The binder covers a stretch of β-sheet on a glyoxalase-like domain protein from Streptomyces, together with the loops and helices around it. The surface mixes aromatic and aliphatic side chains with charged groups and exposed backbone. All structures and effects described here are predictions, and none rests on a binding measurement.

Target sequence: MTILKTYARLWADDLDRALPLLEQLTGEQPHLRVTFHAVGLGAIGDFLVIAGPAEERAKYSHASATVVVDDLDALQATLESADATINTPATDGPTGRFLYARHADGAGVEYVEWNAELVRRLIHA

Starting design, a 64-residue minibinder: SSPERRAAIFDALQNYDPNDPASRQRAFDALLAFQRLIEEEGEEGGVTDKEILAYAFIYHFIFQ

Computed backbone of the complex, before any changes:
Amino acid sequence: MTILKTYARLWADDLDRALPLLEQLTGEQPHLRVTFHAVGLGAIGDFLVIAGPAEERAKYSHASATVVVDDLDALQATLESADATINTPATDGPTGRFLYARHADGAGVEYVEWNAELVRRLIHA
Amino acid sequence: SSPERRAAIFDALQNYDPNDPASRQRAFDALLAFQRLIEEEGEEGGVTDKEILAYAFIYHFIFQ
Repeated sequence: MTILKTYARLWADDLDRALPLLEQLTGEQPHLRVTFHAVGLGAIGDFLVIAGPAEERAKYSHASATVVVDDLDALQATLESADATINTPATDGPTGRFLYARHADGAGVEYVEWNAELVRRLIHA
Repeated sequence: SSPERRAAIFDALQNYDPNDPASRQRAFDALLAFQRLIEEEGEEGGVTDKEILAYAFIYHFIFQ
């Protein structure tokens, strides 16, 4: 099992105010910027900025990171052996599989296994 | 047809209402339609890495 990509989630009021510092720090432009319902999502380097009214972005604050792995079943076994709780079980979808876990220390993390095509395009491009 | 399909998919996701089970189902169906579109057309059909990444993140936010 290998971690392919980690997004650290950041919370902000407004993408236009949050992104310039991250552009300066990473030396990159966002590779994603979209609006979804009442929040803006900005992916830049290894950051995922979730921006919007506090009440709206709080809906996604259960996880502090999104971690892409190549073997979600092996990851889940490791988490369970370390006394983590699986809050959202491994769920199949059109882009791959994902689960949400809470580590024994209280950290909430989303773990994701993308379809091979998505890994090819998004990680190994 | 592909631009219209992508616009309809994106509209379903942008109008998602977390308090409406029917809206959750429409968003799920839109993500499945997008997956088929990627498989049928690939990069030559104009689907961008940004669109794929957006759908990957949005799907997991809807079903967290």

The binder's third helix makes most of the contacts, lying across target strand residues such as Leu32, Phe36 and Phe98. Its second helix reaches target Pro94, and its loops meet target His37 and Arg121. Each variant is made from, and compared with, the best design so far, and substitutions always refer to the binder.

The variant p.His60Ser/p.Phe61Leu is predicted to strengthen binding and is carried forward. Binder Ser60 keeps the histidine's hydrogen bonds to target Tyr100 and Glu110 and its contact with Phe98, but loses Val112. Binder Leu61 still lies against target Phe36, Leu41 and Tyr60, giving up Arg9 and Ile50. Smaller side chains may seat the helix more comfortably, though neither substitution is tested alone.

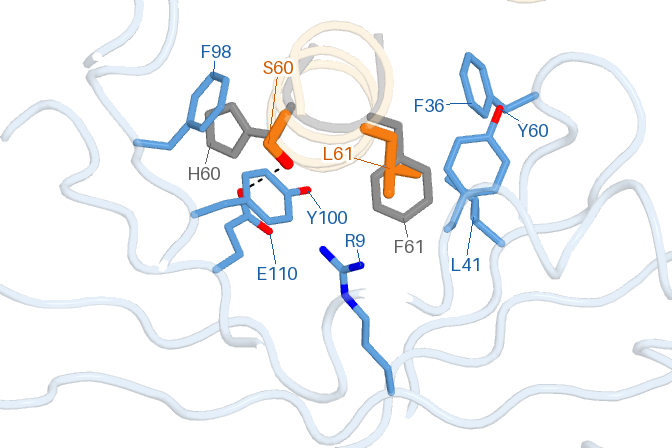
Close-up of p.His60Ser/p.Phe61Leu, with old side chains gray, new ones orange, and target residues including Phe36, Tyr60 and Glu110 blue. Throughout, dashed lines are the polar contacts of just the one model drawn; a bond that most other predictions lack is treated as absent in the text.

With p.Gln35Trp/p.Ile52Thr/p.Leu53Glu, predicted binding is weaker. Beforehand, binder Gln35 touches target Pro94, binder Ile52 touches target Leu118, and binder Leu53 sits among target Leu32, Trp114 and Leu122. The variant cannot be placed reliably, so its contacts are unknown. A carboxylate in that hydrophobic cluster is one plausible cause.

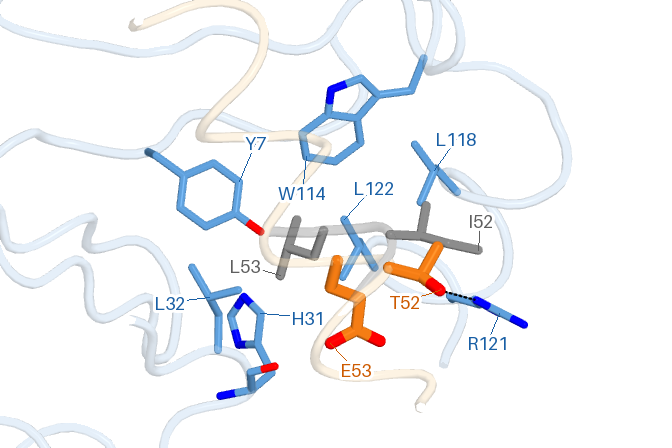
The substitutions p.Ile52Thr/p.Leu53Glu beside target Leu32, Trp114, Leu118 and Leu122.

On its own, p.Ile58Tyr is predicted to strengthen binding, and it joins the best design so far. The isoleucine, on the third helix, touches only target Phe36. Tyrosine also reaches target Val34 and Leu41 and hydrogen-bonds to the backbone of Thr35. A broad ring with a polar tip appears to suit this strand, which offers both nonpolar side chains and accessible backbone.

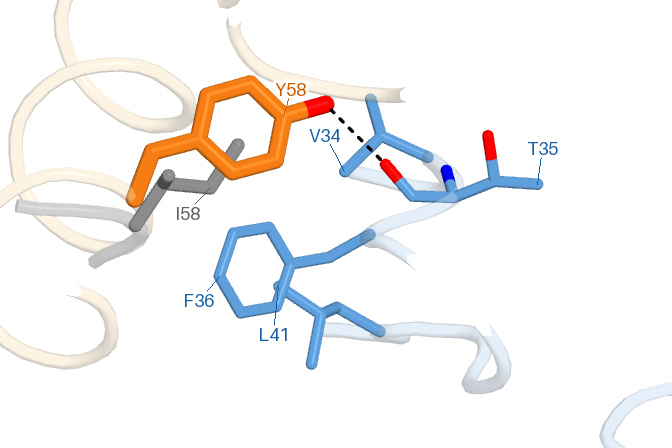
The substitution p.Ile58Tyr with target Val34, Thr35, Phe36 and Leu41.

Predicted binding is much weaker for p.Leu53Ile/p.Phe57Glu/p.Ser60Phe, which yields no dependable model of the complex. Binder Phe57 normally rests on target Tyr7, Leu32 and Leu48, an unpromising place for a charge. Phenylalanine at binder position 60 cannot keep the serine's hydrogen bond to target Glu110, and isoleucine changes the branching at position 53. Any of these could contribute.

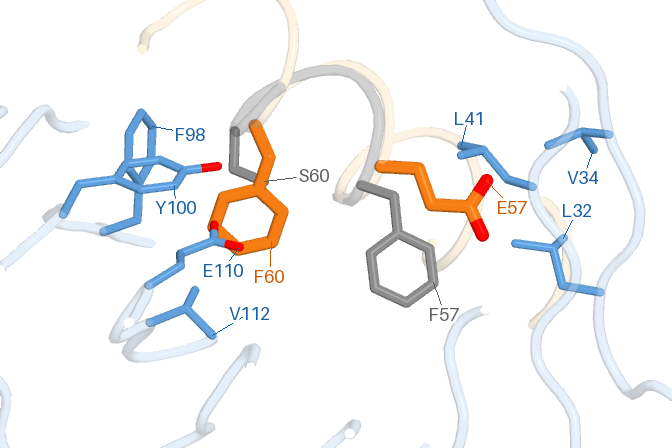
The substitutions p.Phe57Glu/p.Ser60Phe, overlaid on the earlier design's pose, with target Leu32, Phe98 and Glu110.

The pair p.Val47Asn/p.Leu53Glu is predicted to weaken binding greatly, and the binder's position becomes uncertain. Binder Val47, in a loop, bonds to target Arg121 through its backbone, which asparagine could also do in principle. Suspicion therefore falls on glutamate facing target Leu32 and Trp114, although that change is not isolated.

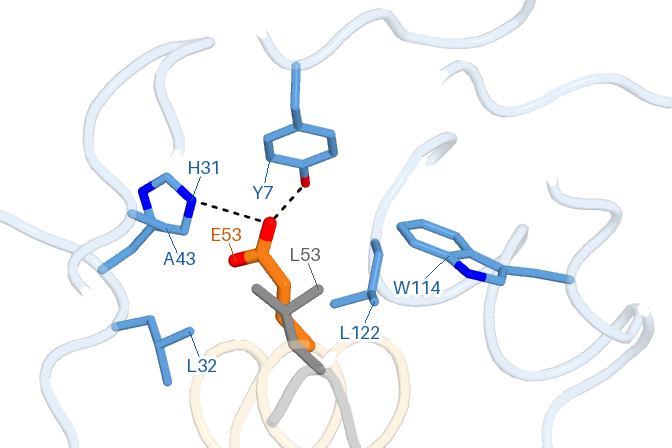
The substitution p.Leu53Glu among target Tyr7, Leu32, Trp114 and Leu122.

For p.Phe57Tyr/p.Ser60Lys/p.Leu61Thr, predicted binding is far weaker. No trustworthy arrangement emerges, leaving only the old contacts to reason from. The variant adds a hydroxyl near target Leu32 and Leu48, a long side chain where serine meets target Glu110, and a shorter, more polar residue against target Phe36 and Leu41. Crowding and lost hydrophobic contact may both matter.

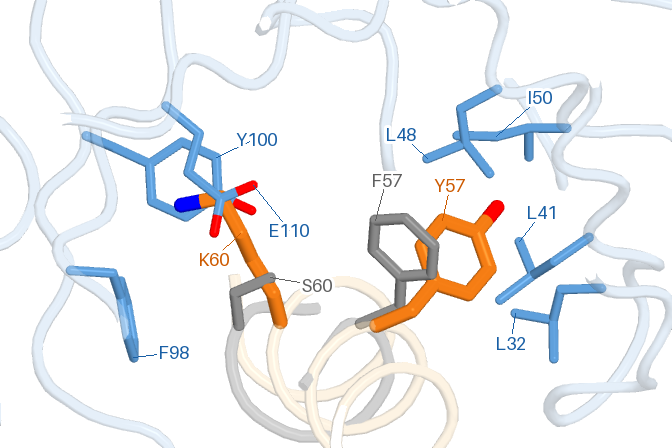
The substitutions p.Phe57Tyr/p.Ser60Lys, overlaid on the earlier design's pose, with target Leu32, Leu48 and Glu110.

The variant p.Val47Glu/p.Tyr58Leu/p.Tyr59Gln is predicted to weaken binding sharply. Binder Glu47 loses the backbone bond to target Arg121, and binder Leu58 retains only target Phe36. Binder Gln59 trades a hydrogen bond to the backbone of target Asp92 for bonds to Thr95 and Gly96. The losses at positions 47 and 58 may outweigh whatever those new bonds offer.

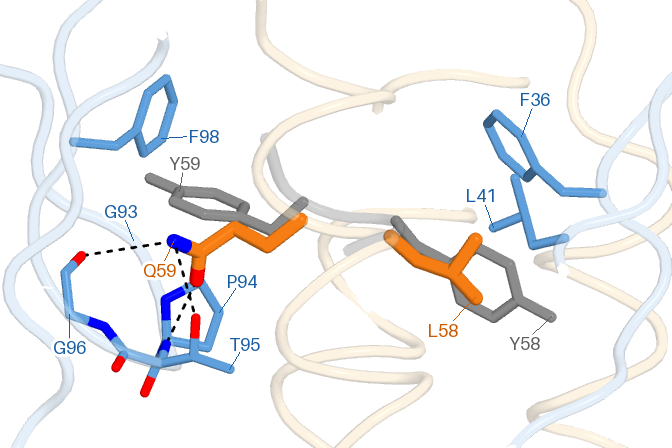
The substitutions p.Tyr58Leu/p.Tyr59Gln with target Phe36, Thr95, Gly96 and Phe98.

Weaker binding is predicted for p.Tyr59Phe/p.Phe63Tyr/p.Gln64Met. These residues near the binder's C-terminus largely keep their packing, and binder Tyr63 adds target Thr91. However, binder Phe59 and Met64 lack the polar groups that bonded to the backbones of target Asp92 and Lys59, respectively, which may account for the decline.

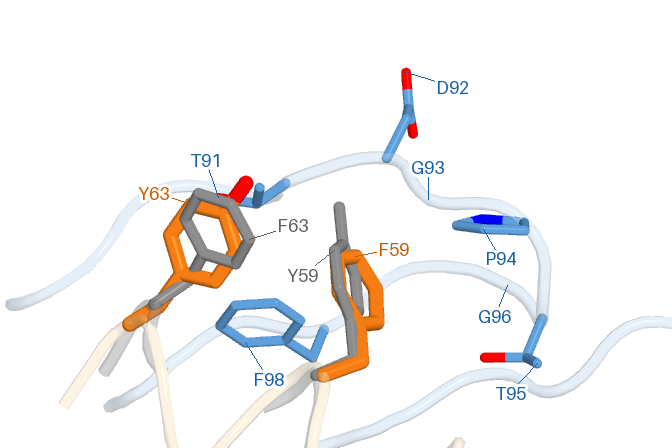
The substitutions p.Tyr59Phe/p.Phe63Tyr with target Thr91, Asp92 and Phe98.

In the first helix, p.Gln14His is predicted to weaken binding. Old and new residues make the same backbone-to-backbone hydrogen bond with target His37, so the contacts do not explain the result.

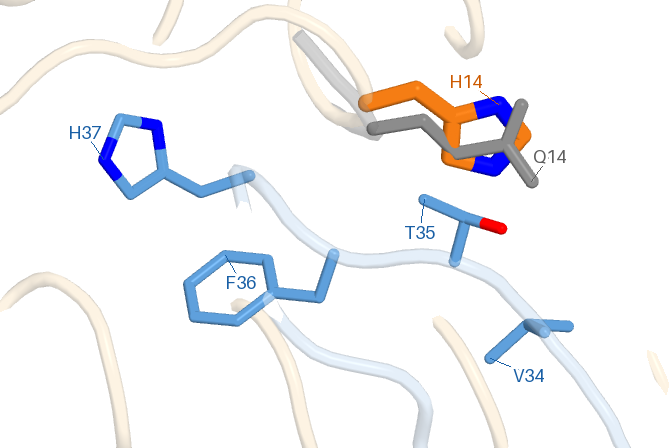
The substitution p.Gln14His near target Thr35, Phe36 and His37.

With p.Leu53Pro, predicted binding is weaker. Proline keeps target Leu32 and Leu122 and picks up His31, but loses Trp114. The bond from binder Val47 to target Arg121 also disappears. Proline is short and lacks a backbone amide hydrogen, so it may both underfill the site and disturb the third helix.

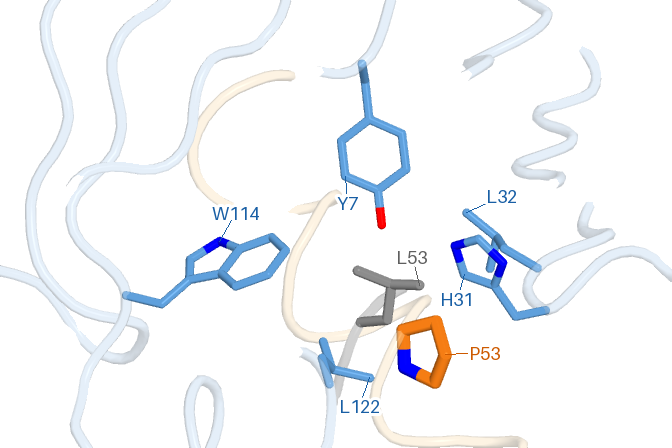
The substitution p.Leu53Pro with target His31, Leu32, Trp114 and Leu122.

The combination p.Phe57His/p.Tyr58His/p.Phe63Leu is predicted to weaken binding greatly, with no reliable placement on the target. Smaller, more polar rings replace those covering target Leu32, Leu48, Val34 and Phe36, while binder position 63 loses its ring against target Phe98. The likely cost is reduced hydrophobic coverage, though it cannot be assigned to one substitution.

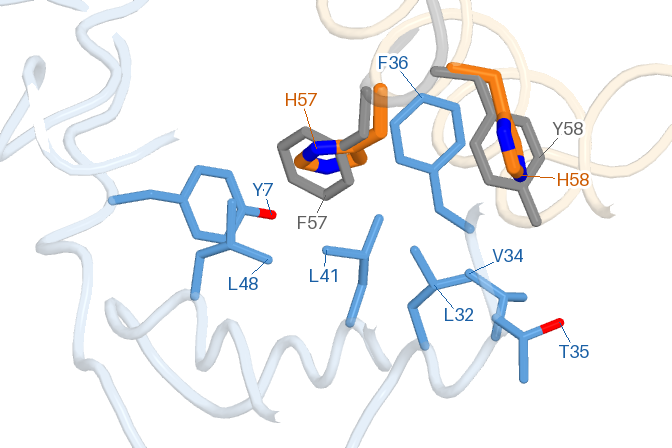
The substitutions p.Phe57His/p.Tyr58His, overlaid on the earlier design's pose, with target Leu32, Val34, Phe36 and Leu48.

Predicted binding is stronger with p.Glu39Arg, which is kept. Neither residue at this second-helix position makes lasting contact with the target, although binder Ile52 now touches target Leu122. The charge reversal may act indirectly, but the contacts give no clear explanation.

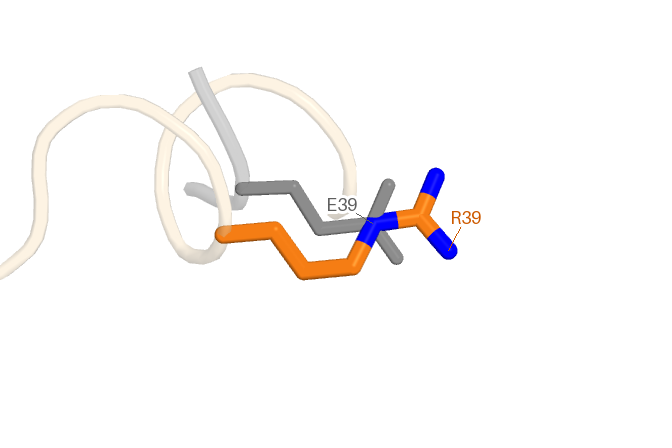
The substitution p.Glu39Arg, with no target residue near enough to draw.

The variant p.Gln35Met/p.Ile38Leu/p.Ile52Val is predicted to strengthen binding and becomes the best design so far. Binder Met35 spans target Pro94 and Leu118, whereas glutamine reached only the proline. Binder Leu38 just grazes the target helix, and binder Val52 keeps target Leu118 and Leu122 while releasing Arg121. Binder Phe28, Leu31 and Leu32 also close onto target Pro94. This wider nonpolar contact may outweigh the loss of some contacts with target His37 and a salt bridge to target Arg120, but no single substitution can be credited.

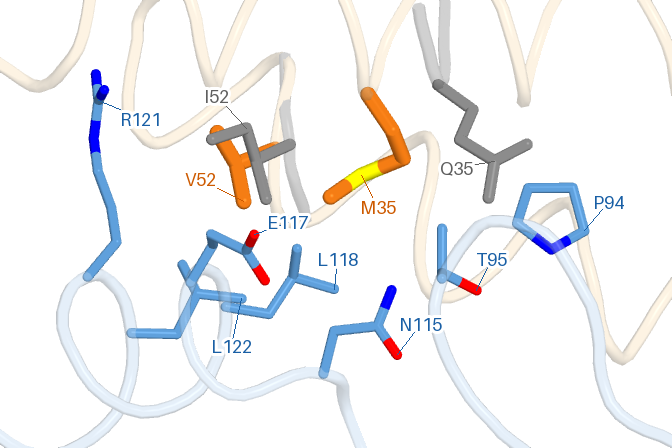
The substitutions p.Gln35Met/p.Ile52Val with target Pro94, Leu118 and Leu122.

The substitution p.Ala22Glu leaves predicted binding essentially unchanged and is not kept. This fits a second-helix position where neither alanine nor glutamate steadily engages the target.

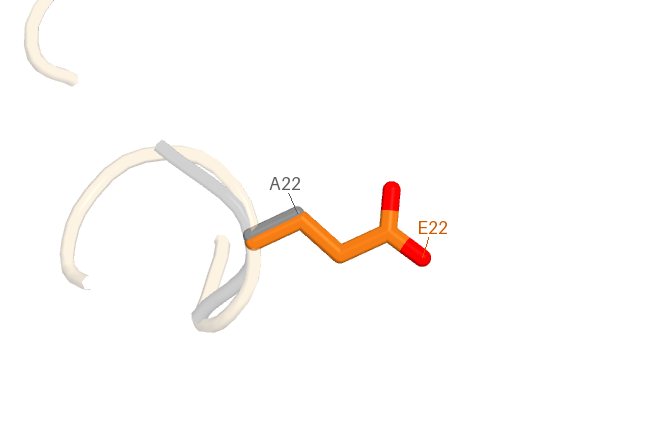
The substitution p.Ala22Glu, with no target residue within drawing range.

Much weaker binding is predicted for p.Leu61Lys, and the complex can no longer be modelled with confidence. The leucine nestles against target Phe36, Leu41 and Tyr60. Lysine would probably have to shed water from its charged tip to occupy that site. Since this is the only change, the effect belongs to position 61.

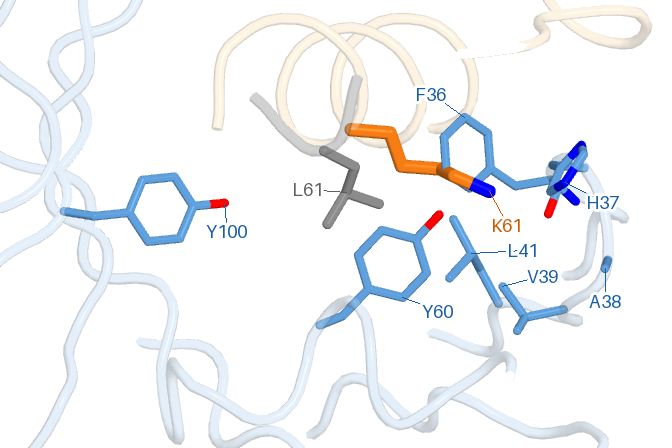
The substitution p.Leu61Lys, overlaid on the earlier design's pose, with target Phe36, Leu41 and Tyr60.

With p.Gly42Tyr/p.Glu43Tyr/p.Phe57Leu, predicted binding is far weaker, and the new contacts are undetermined. Leucine may be too small to replace the ring against target Tyr7, Leu32 and Leu48. Two bulky tyrosines could also distort the binder loop beside target Arg121.

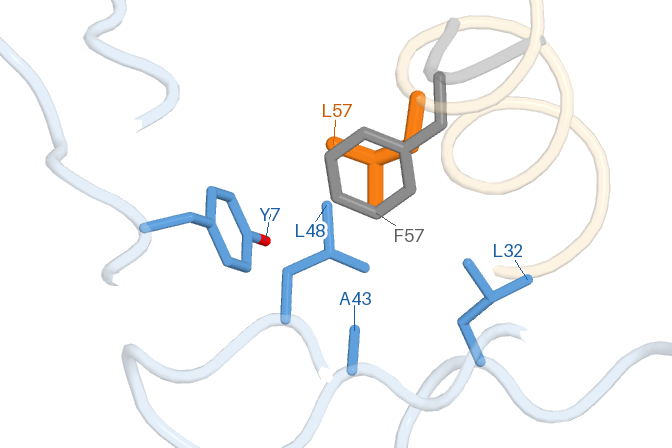
The substitution p.Phe57Leu with target Tyr7, Leu32, Ala43 and Leu48.

The variant p.Gln25Arg/p.Lys50Glu/p.Tyr59Gln is predicted to strengthen binding and is adopted. Binder position 25 has no steady contact before or after. Where lysine only brushed the target, binder Glu50 rests on target Leu32 and hydrogen-bonds to the backbone of Arg33. Binder Gln59 keeps target Gly93 and Phe98, loses Pro94, and bonds to Thr95 and Gly96. Hydrogen bonding to target His37 shifts from binder Tyr16 to Leu13 and Gln14. Gln59 makes the same bonds in the earlier variant with much weaker predicted binding, so they do not guarantee a gain.

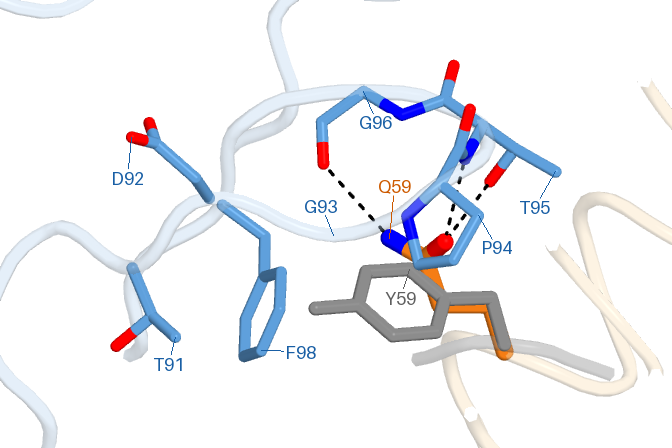
The substitution p.Tyr59Gln with target Gly93, Thr95, Gly96 and Phe98.

This variant is the best design overall, with a confidently modelled interface and much stronger predicted binding than the start. It carries p.Gln25Arg/p.Gln35Met/p.Ile38Leu/p.Glu39Arg/p.Lys50Glu/p.Ile52Val/p.Ile58Tyr/p.Tyr59Gln/p.His60Ser/p.Phe61Leu.

Final sequence: SSPERRAAIFDALQNYDPNDPASRRRAFDALLAFMRLLREEGEEGGVTDEEVLAYAFYQSLIFQ

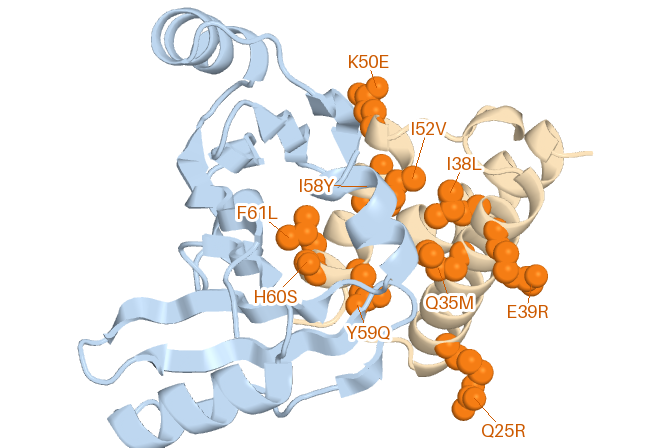
The whole final complex, with the target pale blue, the binder pale orange, and side chains that differ from the start as orange spheres.

Against this target, the predictions favor a hydrophobic face on the binder's third helix. That means leucine at position 53 against target Leu32 and Trp114, phenylalanine at 57 against target Tyr7 and Leu48, tyrosine at 58 over target Val34 and Phe36, and leucine at 61 against target Leu41 and Tyr60. Single substitutions support the choices at 53, 58 and 61, while the case for 57 rests on combined changes.

Around that face, the favored designs have a small hydrogen-bonding residue at binder position 60 for target Glu110, and nonpolar residues at 35 and 52 for target Pro94, Leu118 and Leu122. Polar side chains at binder positions 50, 59 and 64 reach the target backbone, and the backbone of binder Val47 holds target Arg121. The predictions argue against charge at binder positions 53, 57 or 61, proline at 53 and histidine at 14. Less certainly, they also disfavor bulky side chains at 60 and removing the polar tips at 59 and 64.